Antibody variants against ubiquitin-like protein 5

The target is ubiquitin-like protein 5, a small protein with a ubiquitin fold, here from a bilaterian animal.

Target sequence: MIEVVCNDRLGKKVLVKCNTDDTIGDLKKLIAAQTGTHWNKIVLKKWYTIFKDHVSLGDYEIHDGMNLELYYQ

The starting binder, an antibody Fv: VH: EVQLVQSGAEVKKPGSSVKVSCKASGGSFSDAIYSWVRQAPGQGLEWMGGIIVKNDTANYAQKFQGRVTITADESTSTAYMELSSLRSEDTAVYYCAREPFEGLDSYFDSWGQGTLVTVSS VL: NFMLTQPHSVSESPGKTVTISCTRSSGSIDVYDVYWYQQRPGSAPTTVIYRHDERPSGVPDRFSGSIDSSSNSASLTISGLKTEDEADYYCQSAESVTTGPVFGGGTKLTVL

Backbone model:
Amino acid sequence: MIEVVCNDRLGKKVLVKCNTDDTIGDLKKLIAAQTGTHWNKIVLKKWYTIFKDHVSLGDYEIHDGMNLELYYQ
Amino acid sequence: EVQLVQSGAEVKKPGSSVKVSCKASGGSFSDAIYSWVRQAPGQGLEWMGGIIVKNDTANYAQKFQGRVTITADESTSTAYMELSSLRSEDTAVYYCAREPFEGLDSYFDSWGQGTLVTVSS
Amino acid sequence: NFMLTQPHSVSESPGKTVTISCTRSSGSIDVYDVYWYQQRPGSAPTTVIYRHDERPSGVPDRFSGSIDSSSNSASLTISGLKTEDEADYYCQSAESVTTGPVFGGGTKLTVL
């Protein structure tokens, strides 16, 4: 169980508890539940990486407390 | 379409520094990442680092950490790369490259013409 | 600490098809996007493929990209080869979310 920090363009933080075995798609669904948007409208990025829905958090080496950039399409 | 125009060729002595400029026109300067990629004669491409202009946040390849400084000046729409403690193996063409910071279609959509830096005694 | 391995050179005749490989030494090719760059002699590189298989505006559809998880590799395929396709080609990917671009060693394409 880890907690990730998703930062939107307005500086709002969305804190999400998840597992490293979860996919990025699973994380987007958790974010959607908290924000009231549809999960497929969510883009997650970190620097040069646009995270892919089918890849696990563990495969990206996403760790507890990591900051992710949150965009809505 | 964003155009990138770089400063002219330079000849430097070992141990000195060089600062190359990259002036952008025709698009948003702030909503972009400007990367610096070099190419030694007859060799491949090597990423040196980049800057997220909006956040004023630079990131460097481990090989160049401590010798490279990348900055941006929004008032002039110009990115800069400074490489210090120059050695003969730093002789290369230095390119700036731009990619959009926001959105899904992030790729190097503009490249500067390149700046030859020659390091010789 | 990974490498992207490309053949040093490939050659093929005009009108034919060539495939340039890009093999990742560690970590899965699926995790990070693969980009392809064309560099004609004396010119700056240009992007011809992004996100494995997408083309920037203005890049002909005879350029295509793909990945193969079983061989842990990406491929650039150029069909209907033209003499102007003679260039160096570089693949590019990433090691981690915080690491910047890593380029392959490059492939010289000769169109005979």

The site centers on the target's loop from Lys46 to Lys52, with neighboring strands and a helical patch at Asp59 and Tyr60. Antibody residues carry HC for heavy chain or LC for light chain and are numbered sequentially along each; unprefixed residues are the target's. All structures and binding effects here are model predictions, which experiments might not bear out.

The first mutant has phenylalanine in place of LC Val31 and leucine in place of LC Val97. The former valine touches Val55 and Tyr60; the latter sits against Lys46, Phe51, Tyr60 and Met66. The predicted effect on binding is about neutral, so the starting design remains the current lead. Both new side chains give up packing against Tyr60, the phenylalanine reaching Asp59 and the leucine Thr49, which suggests a roughly even trade.

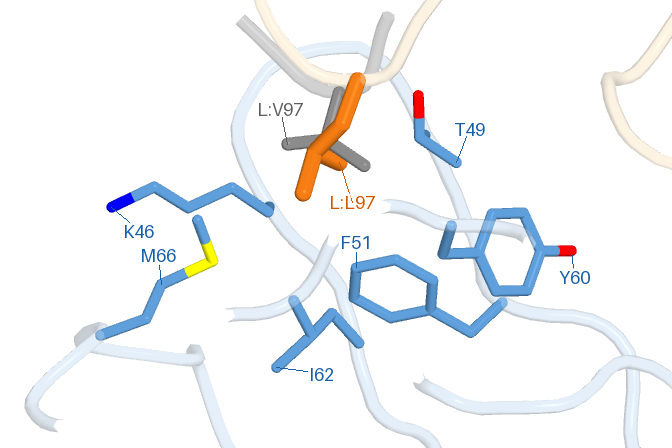
Leucine (orange) in place of LC Val97 (gray), with target residues including Lys46, Phe51, Tyr60 and Met66 in blue. Throughout, dashed lines are the polar contacts of just the one model drawn; some don't hold up in repeat predictions, and the text doesn't count them.

Next come phenylalanine in place of HC Lys54, which has no stable contact, and arginine in place of HC Glu99, which grazes Tyr48. This mutant is predicted to bind more strongly than the current lead, and both mutations are kept. The arginine lies against Tyr48 and hydrogen-bonds to its backbone, while HC Ser35 gains a bond to the same tyrosine. The phenylalanine finds no steady partner here, making arginine the likelier contributor, though neither is tested alone.

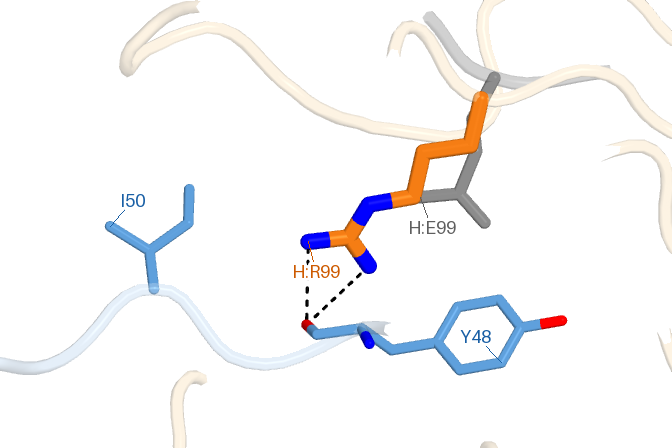
Arginine in place of HC Glu99, with target Tyr48 and Ile50.

Arginine in place of HC Thr57 is paired with proline in place of HC Gly103. The threonine rests on target Trp47, and the glycine backbone hydrogen-bonds to Lys45. Against the current lead, modelled binding is far weaker, and the pair is dropped. No reliable pose emerges. Proline restricts the backbone and lacks an amide hydrogen, so it may disrupt the Lys45 bond, but the arginine could also be responsible.

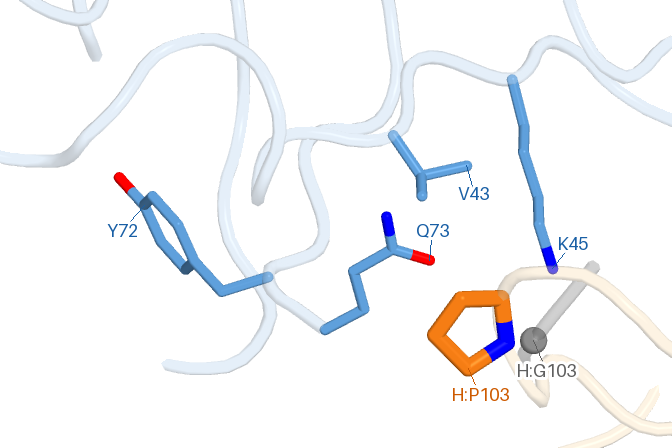
Proline in place of HC Gly103, with target Val43, Lys45, Tyr72 and Gln73.

Asparagine in place of LC Ala94 alters a CDR-L3 position with no lasting target contact. The computed effect is favorable, and this becomes the current lead. The asparagine hydrogen-bonds to the Tyr48 backbone and to Thr49. Its amide probably satisfies polar groups on the target loop that a methyl group cannot.

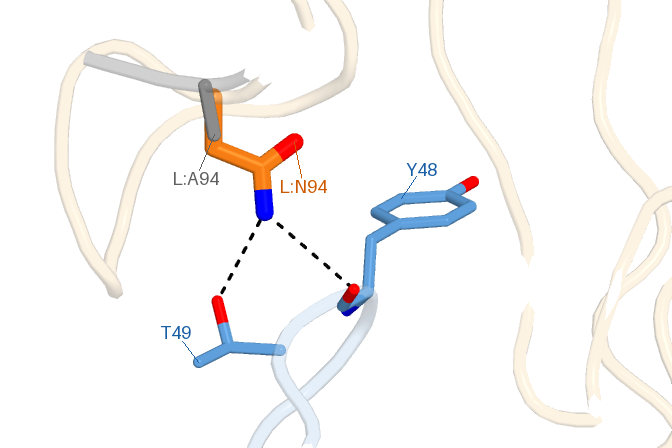
Asparagine in place of LC Ala94, with target Tyr48 and Thr49.

Another mutant carries leucine in place of HC Ile52, which contacts target Trp47, and tryptophan in place of LC Tyr32, which contacts Thr49 and Tyr60. It is expected to bind about as strongly as the current lead, which stays. Leucine preserves its contact. Tryptophan keeps Tyr60 but loses Thr49, and LC Asn94 also loses its Thr49 bond. Retaining a ring against Tyr60 may be enough to offset this.

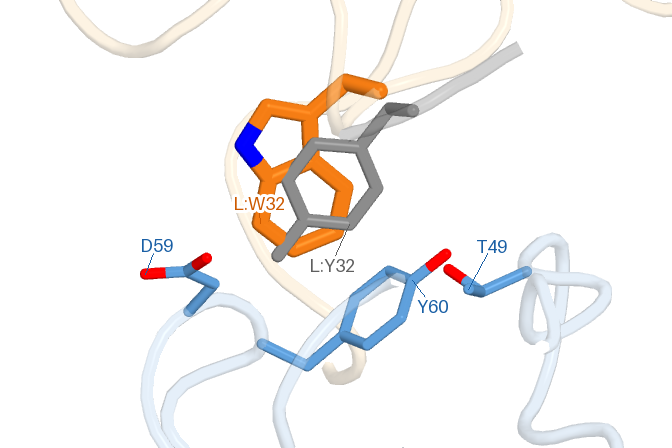
Tryptophan in place of LC Tyr32, with target Thr49, Asp59 and Tyr60.

Now consider aspartate in place of LC His52, which only brushes Lys52, with arginine in place of LC Val97, which meets Lys46, Phe51, Tyr60 and Met66. Predicted binding is weaker than the current lead's, and neither is kept. The aspartate forms a salt bridge with Lys52, but the arginine holds no steady contact. A charged group likely suits this largely nonpolar patch poorly, costing more than the bridge returns.

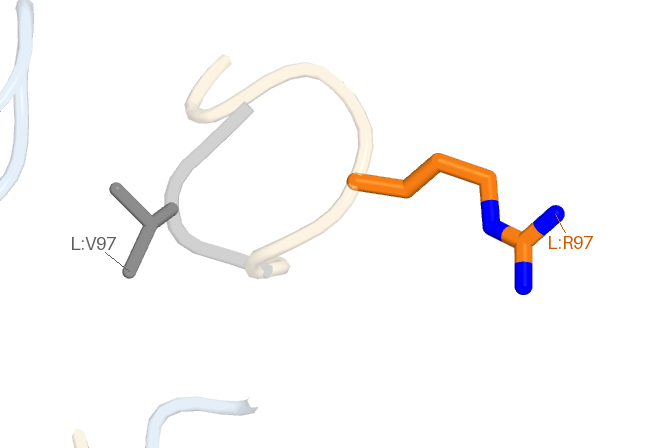
Arginine in place of LC Val97, with the earlier binder laid onto the new pose.

Asparagine in place of LC Tyr32 changes the side chain lying against Thr49 and Tyr60. The predicted effect is strongly unfavorable, so the current lead stands. The mutant cannot be placed on the target with confidence, leaving no contacts to explain the result. Plausibly, a small amide cannot supply the ring's packing surface.

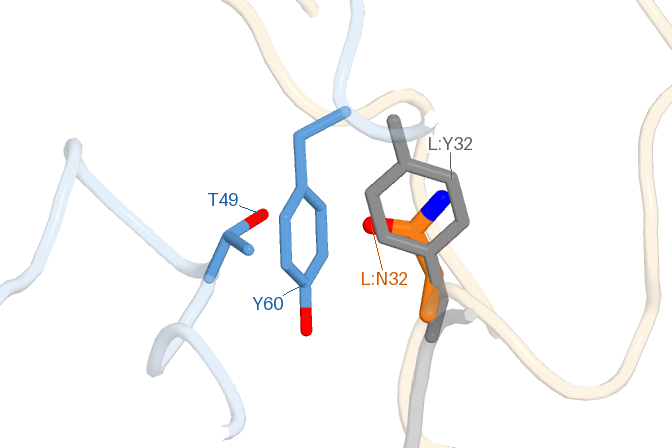
Asparagine in place of LC Tyr32, with target Thr49 and Tyr60.

Leucine in place of HC Phe101 comes with isoleucine in place of LC Val97. The phenylalanine touches Glu69 and Tyr71 and bonds through its backbone to Lys45; the valine occupies the patch around Phe51. This mutant is predicted to bind far more strongly and becomes the current lead. Leucine keeps Lys45 and Tyr71 while leaving Glu69, and isoleucine keeps all the valine's partners and adds Thr49. One extra carbon may fill the patch better, and removing a ring from beside a carboxylate may help, but the two contributions cannot be separated.

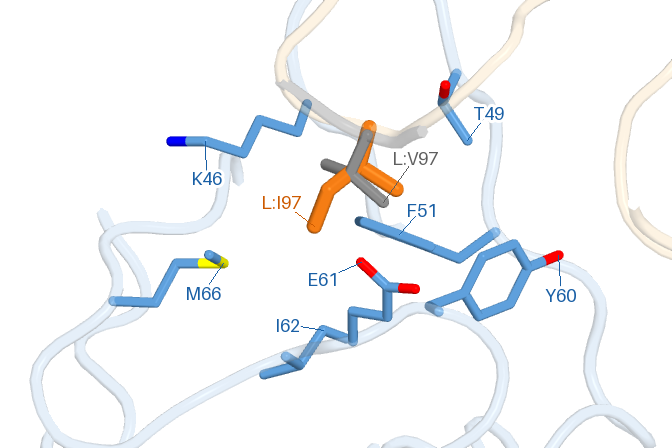
Isoleucine in place of LC Val97, with target residues including Lys46, Thr49, Phe51, Tyr60 and Met66.

The next pair is serine in place of HC Gly50, which lightly touches target Trp47 and Tyr48, and threonine in place of HC Ser106, which skims Lys45 and Ile50. Compared with the current lead, computed binding is far weaker, and both are discarded. The threonine's contacts are unchanged. The new serine presses against Tyr48 and hydrogen-bonds to it, while the bonds from HC Trp47 to Tyr48 and LC Asn94 to Thr49 disappear, suggesting crowding.

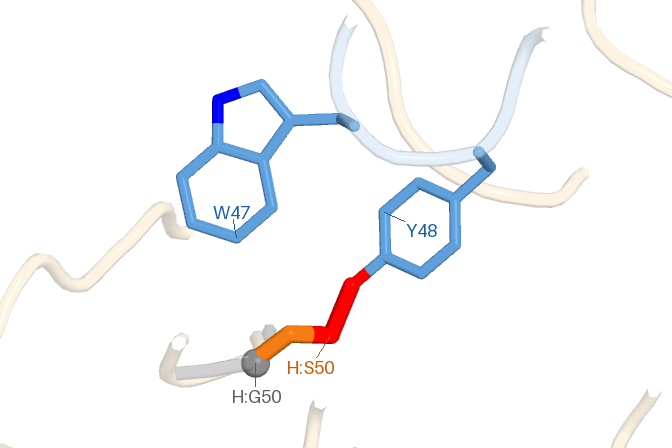
Serine in place of HC Gly50, with target Trp47 and Tyr48.

Arginine in place of LC Tyr32 revisits the contact with Thr49 and Tyr60. The modelled effect is strongly unfavorable, and the current lead is retained. Arginine only grazes Asp59 and Glu61, and the bonds from LC Val31 to Tyr60 and LC Asn94 to Thr49 are lost. Nearby opposite charges apparently do not substitute for aromatic packing.

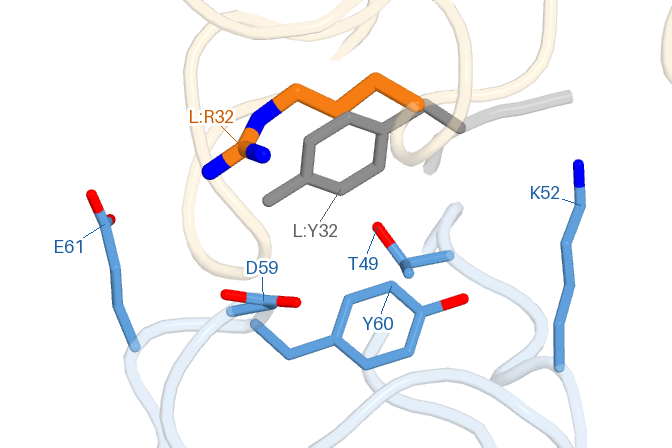
Arginine in place of LC Tyr32, with target Thr49, Lys52, Asp59, Tyr60 and Glu61.

Tyrosine in place of LC Asn94 accompanies isoleucine in place of LC Pro101. The asparagine bonds to Tyr48 and Thr49, and the proline rests against Tyr48. The mutant is expected to bind far less strongly than the current lead and is set aside. Its pose is uncertain; added bulk beside Tyr48 or a reshaped CDR-L3 could each be the cause.

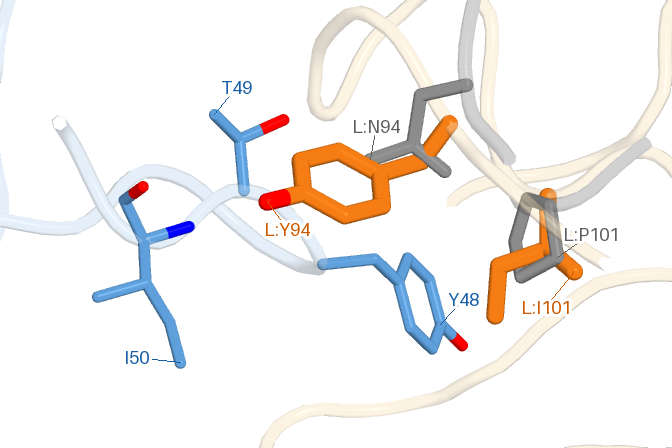
Tyrosine in place of LC Asn94 and isoleucine in place of LC Pro101, laid onto the earlier pose, with target Tyr48, Thr49 and Ile50.

Phenylalanine in place of HC Leu101, which contacts Lys45 and Tyr71, is combined with tryptophan in place of LC Ile97, which covers the Phe51 patch. Predicted binding is far weaker, leaving the current lead unchanged. Phenylalanine trades Tyr71 for Arg9 and Glu69. Tryptophan bonds to the Tyr60 backbone but stops packing against Thr49 and Tyr60. It may be too bulky, although reverting the leucine could share the cost.

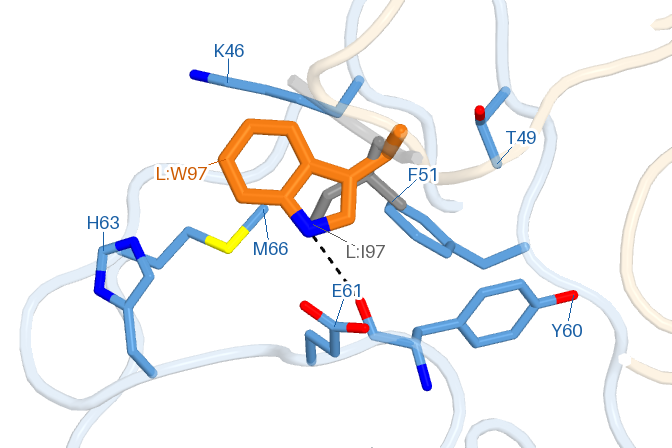
Tryptophan in place of LC Ile97, with target residues including Lys46, Thr49, Phe51, Tyr60 and Met66.

Tryptophan in place of HC Leu101 changes only the residue beside Lys45 and Tyr71. The computed effect is unfavorable, and it is not adopted. The backbone bond to Lys45 survives, but the ring lies against target Trp47 and Glu69 instead of Tyr71. A smaller aliphatic side chain seems to fit better here.

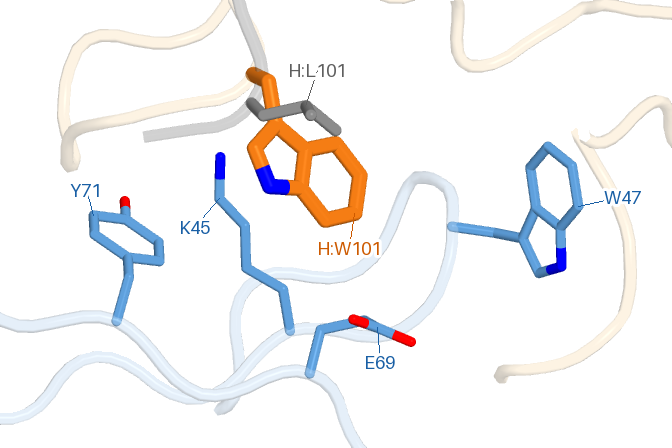
Tryptophan in place of HC Leu101, with target Lys45, Trp47, Glu69 and Tyr71.

Valine in place of HC Ile33, which touches target Trp47 and Tyr48, joins aspartate in place of LC Ser96, which brushes Thr49. The mutant is predicted to bind about as strongly as the current lead, which stays. Contacts are unchanged, suggesting that neither the lost carbon nor the added charge matters much.

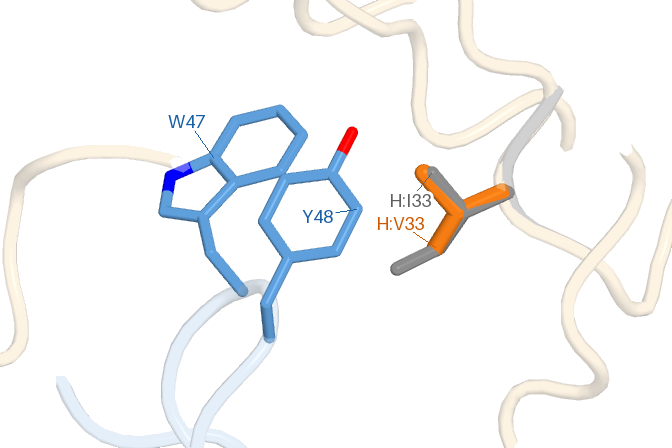
Valine in place of HC Ile33, with target Trp47 and Tyr48.

Serine in place of HC Gly50, in light contact with target Trp47 and Tyr48, now appears alone. Against the current lead, modelled binding is far weaker, and it is not kept. Serine packs against both residues and bonds to Tyr48, while HC Trp47 again loses its bond to Tyr48 and LC Asn94 its bond to Thr49. This mutation thus suffices for a large predicted loss, probably because glycine leaves room that Tyr48 needs.

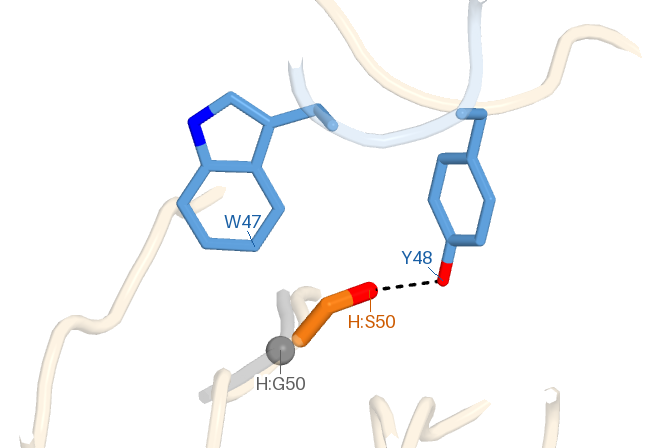
Serine in place of HC Gly50 as a single mutation, with target Trp47 and Tyr48.

The best design overall carries HC Phe54, HC Arg99, HC Leu101, LC Asn94 and LC Ile97, and is predicted to bind far more strongly than the start.

Its sequence: VH: EVQLVQSGAEVKKPGSSVKVSCKASGGSFSDAIYSWVRQAPGQGLEWMGGIIVFNDTANYAQKFQGRVTITADESTSTAYMELSSLRSEDTAVYYCARRPLEGLDSYFDSWGQGTLVTVSS VL: NFMLTQPHSVSESPGKTVTISCTRSSGSIDVYDVYWYQQRPGSAPTTVIYRHDERPSGVPDRFSGSIDSSSNSASLTISGLKTEDEADYYCQSNESITTGPVFGGGTKLTVL

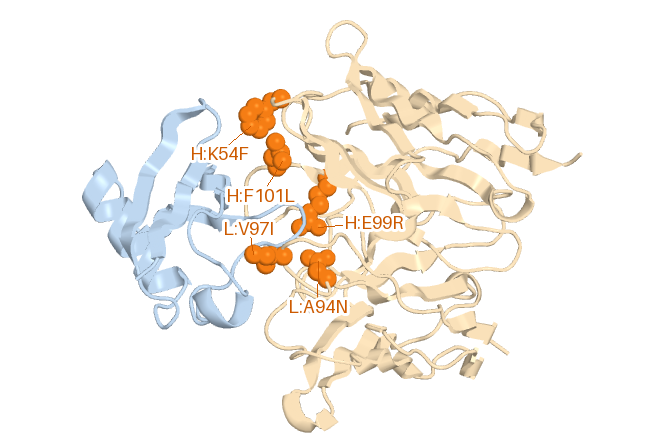
The whole final complex, with the target pale blue, the binder pale orange and side chains that differ from the start as orange spheres.

The predictions favor a binder that surrounds target Trp47 and Tyr48 without crowding them. HC Ile33 and HC Ile52 supply nonpolar packing, HC Ser35 and HC Trp47 hydrogen-bond to Tyr48, and the polar side chains of HC Arg99 and LC Asn94 reach its backbone, while HC position 50 stays glycine. Around Tyr60, they favor an aromatic ring at LC position 32 and a medium, branched hydrophobic residue at LC position 97. Toward Tyr71, they favor leucine at HC position 101, with backbone bonds from it and HC Gly103 to Lys45.

They disfavor serine at HC position 50, asparagine or arginine at LC position 32, and tryptophan at HC position 101. Paired mutations also caution against charge or great bulk at LC position 97, a large ring at LC position 94, and proline at HC position 103. A new hydrogen bond or salt bridge is not expected to help if it comes at the expense of the surrounding fit.